Q: The target is an isochorismatase-like domain-containing protein from Betaproteobacteria, with this sequence: MDVHKAQANPQALLVIDLQAGAFDGVKCDPIDSGDRLLGRAAELLDAARAAGLPVLHVQHGEPQGVLVKGTPQWQLHPAVAPLPGEACVEKQAWSAFENTALDALLRGSGVRHLLVCGLQSEVCVTHTSQAALALGYEVTLASDAHGTWPDATSSADEIIARQNAALAAQGAQLQGTREIVALLSR

The starting design is a 64-residue minibinder: MSKRISKRVKKIYKKYIRKFLKDGSLSDDEIVEKVKEKMYEEYGSYASTRGMEEIAKELLEELK

Computed backbone of the complex, before any changes:
């Protein structure tokens, strides 16, 4: 038995909903610390590509609001633009698994472990991570590479910290972007 | 509480609250629900579902 391969589940990077409308300030306020979030995601993308990991982009669409398909706001942000061969999964639900080909794509690539980044921390990132855990995937949430807006009572940072803790309690692993990059570079 | 959301967002809430108060036939609960529907129309998935009811109630009390 190849002990190393039996213990190291094949990984993919899942980039959730990093779309222009969250950053451009046109239809809504820009997400808090958006440049930092995009920078972290770009670091993860670079590392995943260099390591030969599958990269999957998720793109949310809705019939009204900010992310209407075909509008500039709906487009994936240029800082995280897909390369040829990277999958792009369109969704209309919070979980990227709901009514999409995501599970089939991951199974077809032999993936058992997801590295997760994107937005919103408490919405699509959380719901997708929970669905992945329920489907039997290992999940590593890039703890400093997901973001959101503040709500009525909480800052964006407070929400991010709360979701990190909640997902870890549900079985996700937490790693910072630099730790993930270092591990992928070995 | 309302300090954590922007002036832009507050203005949109207040616009709809004033509109529904002018109706005169709606209860506070009905106004809150209608305002939440309008915020989903404006922002889609970017609308905060956890904060919308609380924000709408607070701003409704302010404008009454």
């Amino acid at each position: 038995m190849d002990v190393h391969k039996a213990q190291a589940n094949p990984q993919a990077l899942l980039v959730i909903d990093l779309q222009a409308g969250a950053f451009d300030g046109v239809k809504c306020d820009p997400i808090d610390s958006g440049d930092r979030l995009l920078g972290r995601a770009a670091e993860l993308l670079d590392a995943a590509r260099a390591a030969g990991l599958p990269v999957l982009h998720v793109q949310h669409g809705e019939p009204q609001g900010v992310l209407v398909k075909g509008t500039p706001q709906w487009q994936l942000h240029p800082a995280v633009a897909p390369l040829p061969g990277e999958a792009c999964v369109e969704k209309q639900a919070w979980s990227a698994f709901e009514n999409t080909a995501l599970d089939a794509l991951l199974r077809g690539s032999g993936v058992r472990h997801l590295l997760v980044c994107g937005l919103q921390s408490e919405v699509c990132v959380t719901h997708t991570s929970q669905a992945a855990l329920a489907l039997g995937y290992e999940v590593t949430l890039a703890s400093d590479a997901h973001g959101t807006w503040p709500d009525a009572t909480s800052s964006a940072d407070e929400i991010i910290a709360r979701q990190n803790a909640a997902l870890a309690a549900q079985g996700a692993q937490l790693q910072g972007t630099r730790e993930i990059v270092a591990l992928l570079s070995r | 509480m309302s300090k954590r959301i922007s002036k832009r967002v507050k203005k949109i809430y207040k616009k709809y609250i004033r509109k529904f108060l002018k109706d005169g036939s709606l209860s506070d609960d009905e106004i809150v629900e209608k305002v939440k529907e309008k915020m989903y129309e404006e922002y889609g998935s970017y609308a905060s579902t956890r904060g919308m009811e609380e924000i709408a109630k607070e701003l409704l009390e302010e404008l009454k």

Where do they meet?

A: Mostly on target loops: G25 to D29, E62 to L67, L119 to V123, and W149 to S155. Every structure and binding outcome here is computed, with no experimental measurement behind it. Each candidate carries one or more swaps in the binder and is compared with the template, the best design so far.

Q: What is the expected effect of Y43N on binding?

A: Likely much weaker than the template. Y43, in the binder's second helix, rests against target C28. With asparagine there is no reliable docked model, which suggests that a small polar side chain cannot replace the broad ring.

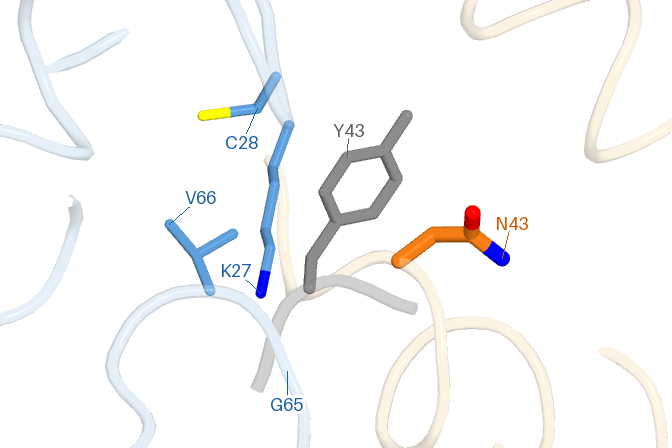
Y43N near target K27, C28, G65 and V66, overlaid on the earlier design's pose, with the old side chain gray, the new one orange and target residues blue. The close-ups each come from a single predicted structure, whose polar contacts are dashed; the text counts only contacts that most of the models share.

Q: If I introduce R50F, does predicted binding go down?

A: No, it goes up. In the third helix, R50 sits near target R162, another positive charge. Phenylalanine removes that pairing and lies against target C28 and W149, so it probably trades repulsion for nonpolar packing. Binder T49 also gains a hydrogen bond to target Q120, and binder R4 reaches target D151. This becomes the template.

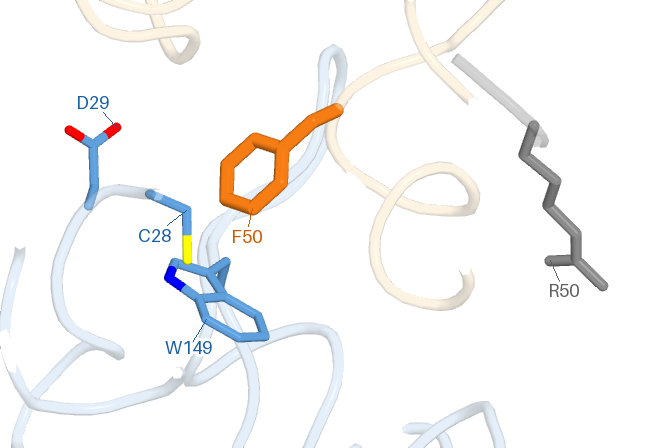
R50F beside target C28, D29 and W149, with the old binder overlaid on the new pose.

Q: How would you categorise E42Q?

A: Affinity-reducing, by prediction. E42, in the second helix, only grazes target G65 and V66, and glutamine adds a faint touch on K27. Losing a negative charge near that lysine may cost something, though no salt bridge is modelled. Binder R4 also loses target D151, while binder R8 gains D29. The template stays.

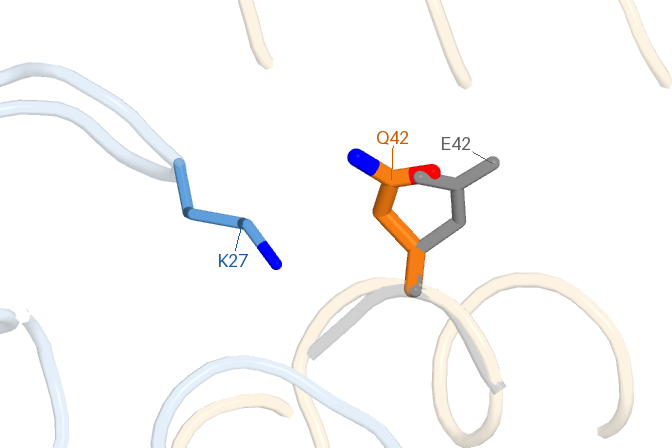
E42Q with target K27.

Q: What is expected of Y46F?

A: Likely weaker binding. Y46, in the third helix, nestles among target A22, C28, V66, L67 and W149. Phenylalanine keeps them all and adds L119, while binder S45 switches from packing against target H60 to hydrogen bonding with it, and binder R4 loses D151. The tyrosine hydroxyl seems to matter, but the contacts do not show why. Y46 is kept.

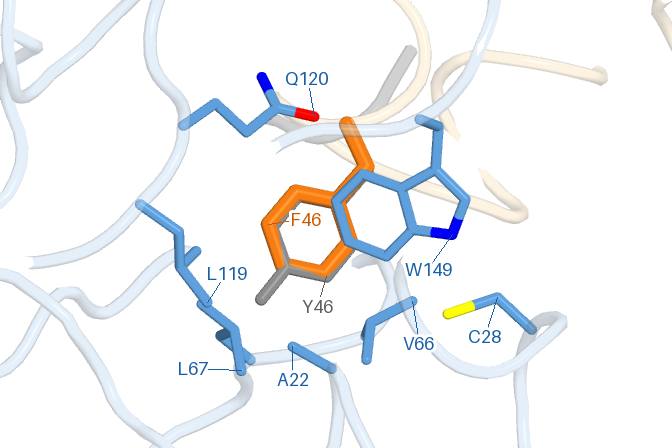
Y46F among target A22, C28, V66, L67, L119, Q120 and W149.

Q: Does R4F lower predicted binding?

A: Yes, it drops sharply. R4, in the binder's opening loop, lies along target D151, S154 and S155, a polar stretch that suits arginine. The phenylalanine candidate has no dependable placement on the target, so there are no new contacts to explain the loss. It is set aside.

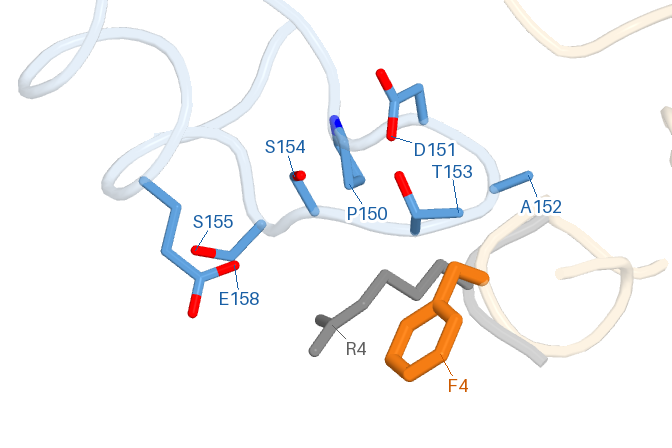
R4F near target P150 to S155 and E158, overlaid on the earlier design's pose.

Q: Which category fits R4F together with M52R?

A: Predicted affinity-enhancing. F4 gives up target D151, keeps S154 and S155, and adds P150 and T153. M52, in the loop after the third helix, leans on target D151 and A152, whereas R52 has no lasting partner. Binder I5 now meets A152.

Since R4F alone fares badly, M52R makes the difference when F4 is present. Perhaps removing methionine lets the opening loop settle, or the added charge suits this acidic region. Both swaps enter the template.

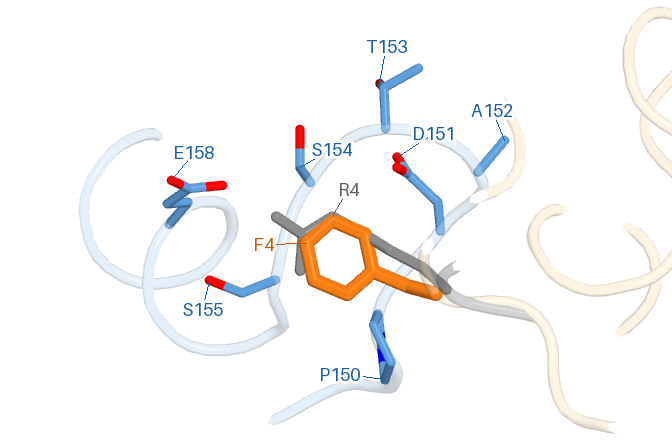
R4F in the double swap, against target P150 to S155 and E158.

Q: What is the expected outcome of S48D?

A: Likely comparable to the template. S48, in the third helix, brushes target W94, Q120 and V123. Aspartate hydrogen bonds to W94 and packs against it and V123, while binder T49 gains contacts with target E122 and W149. The cost of partly burying a charge may cancel these gains. S48 stays.

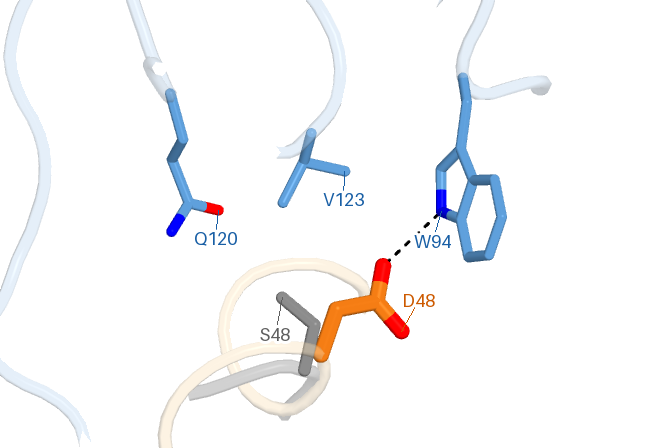
S48D with target W94, Q120 and V123.

Q: With S2A, does modelled binding fall?

A: No, it holds steady. Near the start of the binder chain, serine skims target A152 and alanine sits more snugly against it. That contact is probably too small to matter, and the swap is not kept.

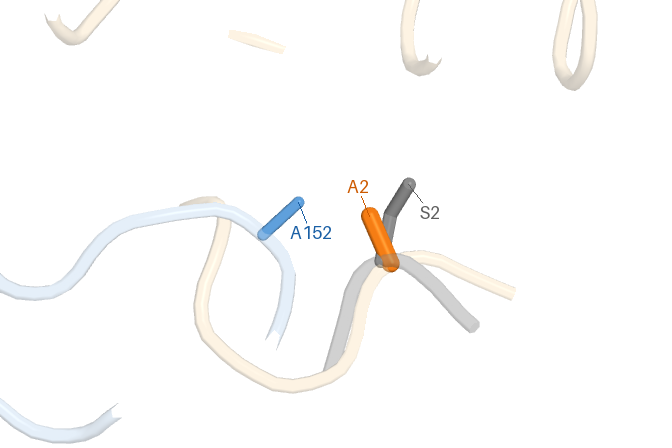
S2A beside target A152.

Q: How is Y46P classed?

A: Strongly affinity-reducing in the prediction. Proline loses all the ring's partners, touching target H60 and E62 instead, and binder E41 and S45 lose their packing on target Q64 and H60. It probably leaves the hydrophobic pocket unfilled and, lacking a backbone NH, may distort the third helix. The template is unchanged.

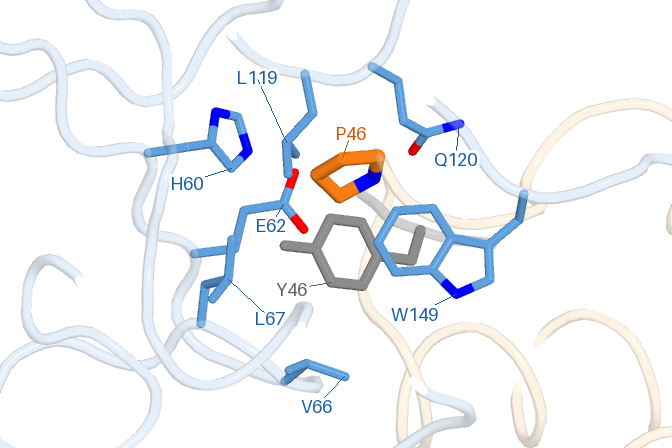
Y46P with target H60, E62, V66, L67, L119, Q120 and W149.

Q: What is the forecast for Y46F combined with F50R?

A: Likely impaired binding. F46 again keeps the tyrosine's partners and adds target L119. R50 gives up the packing on target C28 and W149 and only grazes E122 and D151. Binder A47 picks up C28 and W149, but binder T49 loses its hydrogen bond to Q120. Y46F is already unfavorable alone, so this pair does not reveal the arginine's share. Neither swap is kept.

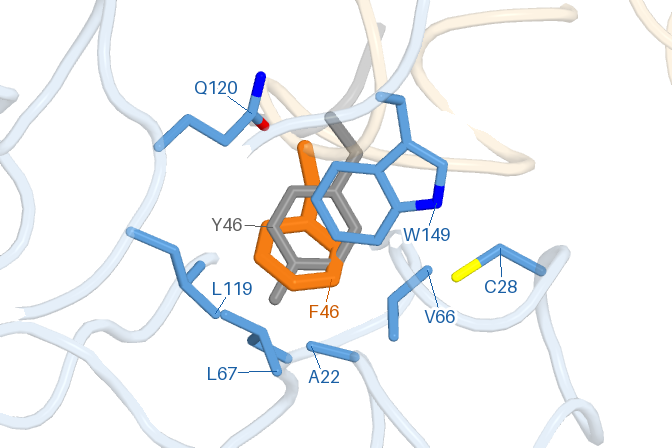
Y46F in the double swap, among target A22, C28, V66, L67, L119, Q120 and W149.

Q: If I introduce Y43G, is binding expected to drop?

A: Yes, steeply. Glycine removes the side chain that rests on target C28, and no trustworthy complex emerges. As with asparagine, the missing ring is a plausible cause, and glycine may also loosen the helix. Y43 stays.

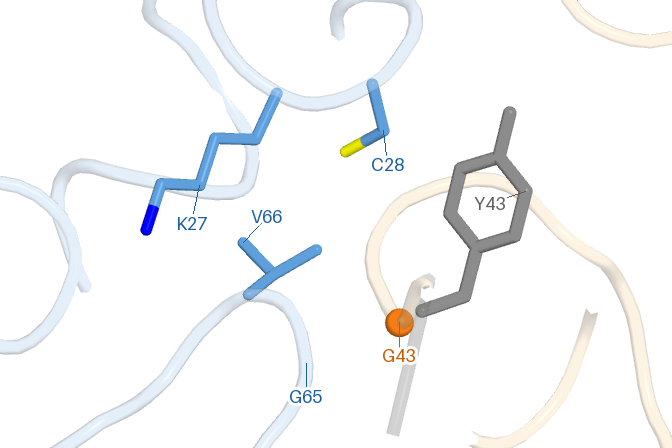
Y43G near target K27, C28, G65 and V66, overlaid on the earlier design's pose.

Q: Where does F50R fall on its own?

A: It is predicted to reduce affinity. Arginine forms a salt bridge with target D151, but again sits near R162 and gives up the packing on C28 and W149. The hydrogen bond from binder T49 to target Q120 also goes, although binder S45 gains one to Q120. The salt bridge apparently cannot repay these costs, so F50 stays.

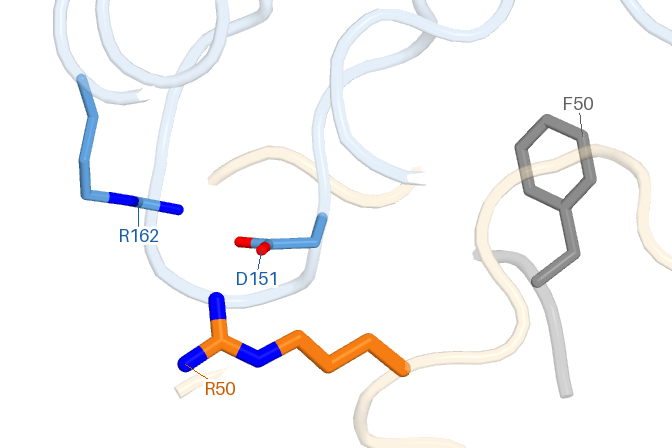
F50R with target D151 and R162, with the old binder overlaid on the new pose.

Q: What is the expected result of I55V?

A: Likely improved binding. I55, in the fourth helix, presses on target A152, while valine, one carbon smaller, scarcely reaches it. Less bulk may let the neighboring loops fit better, but the contacts offer no clear explanation. V55 joins the template.

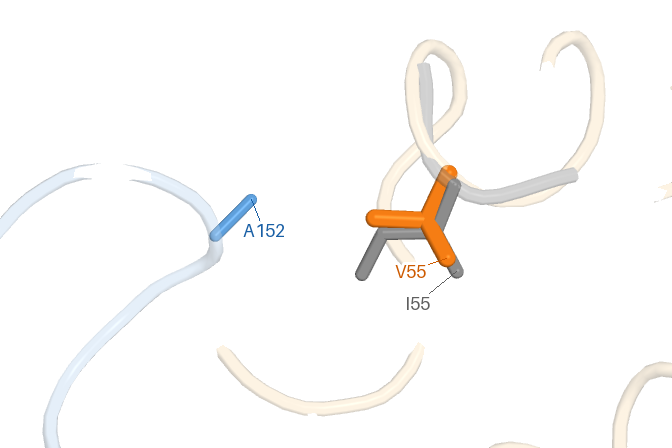
I55V beside target A152.

Q: Does predicted binding go down with Y43F?

A: No, it stays about level. Phenylalanine rests on target C28 just as tyrosine does. Taken with asparagine and glycine, this suggests that position 43 needs the ring and can spare the hydroxyl. The template keeps Y43.

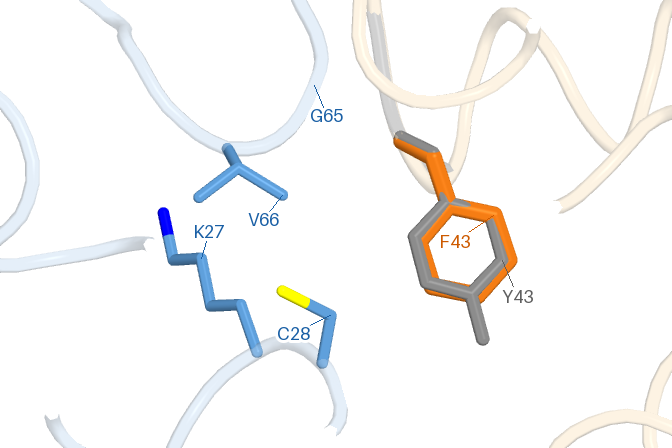
Y43F with target K27, C28, G65 and V66.

Q: How would you categorise F4R?

A: Affinity-neutral, as modelled. Arginine keeps target T153 and S154, exchanging P150 and S155 for D151 and A152. With R52 and V55 present, either side chain serves, which suggests that the earlier paired gain owes more to M52R than to the ring. F4 stays.

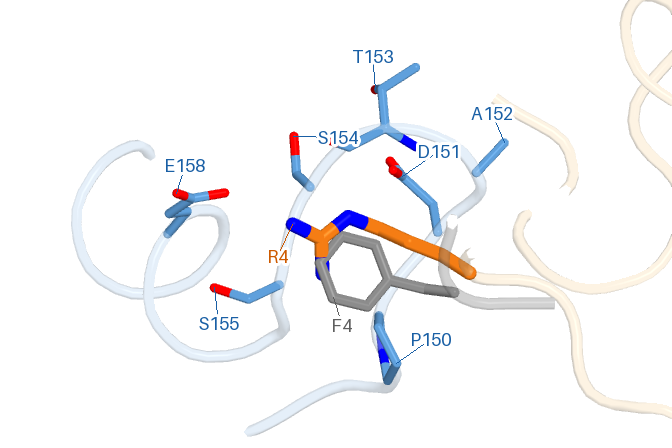
F4R along target P150 to S155 and E158.

Q: What is expected from T49Y?

A: Likely far weaker binding. T49, in the third helix, hydrogen bonds to target Q120, while tyrosine finds no stable contact. Binder F50 also loses target W149, and binder S45 its packing on H60. The large ring probably does not fit and displaces its neighbors. T49 stays.

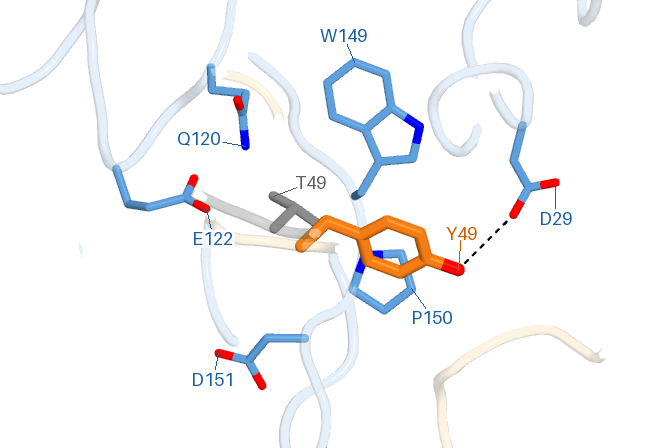
T49Y with target D29, Q120, E122 and W149 to D151.

Q: Which design is best overall?

A: The one carrying R4F, R50F, M52R and I55V. It has a confidently modelled interface and is predicted to bind far better than the start. Its sequence is: MSKFISKRVKKIYKKYIRKFLKDGSLSDDEIVEKVKEKMYEEYGSYASTFGREEVAKELLEELK

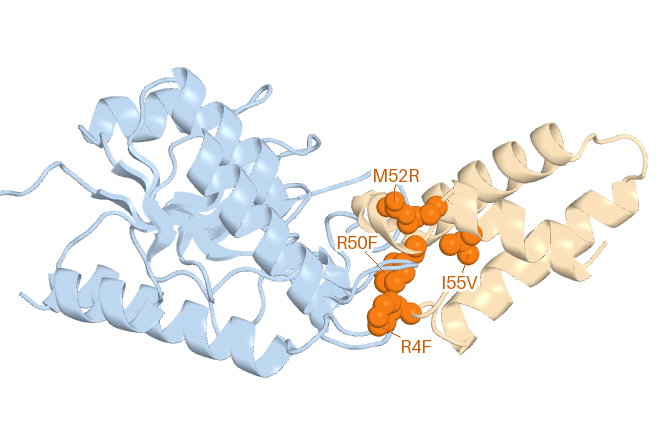
The whole final complex, with the target pale blue, the binder pale orange and side chains that differ from the start as orange spheres.

Q: What does this target want from a binder?

A: The predictions favor aromatic side chains around target C28: tyrosine or phenylalanine at binder position 43, tyrosine at 46 in the pocket lined by A22, V66, L67 and W149, and phenylalanine at 50 against W149. Small polar residues sit alongside, with binder S48 and T49 hydrogen bonding to target Q120, and binder S45 meeting H60 and E62.

At the edges, the model has backbone hydrogen bonds from binder K3 to target A152 and from binder E41 to G65. Binder S6 bonds to target D29, and binder R8 to the backbone of G25, V26 and C28, though none of these four positions is varied. Glutamate is preferred to glutamine at 42, and valine to isoleucine at 55. With R52 and V55 in place, position 4 takes arginine or phenylalanine.

The predictions disfavor losing the ring at 43, phenylalanine or proline at 46, a bulky ring at 49, arginine at 50 near target R162, and F4 while M52 remains. Extra contacts alone do not ensure better predicted binding.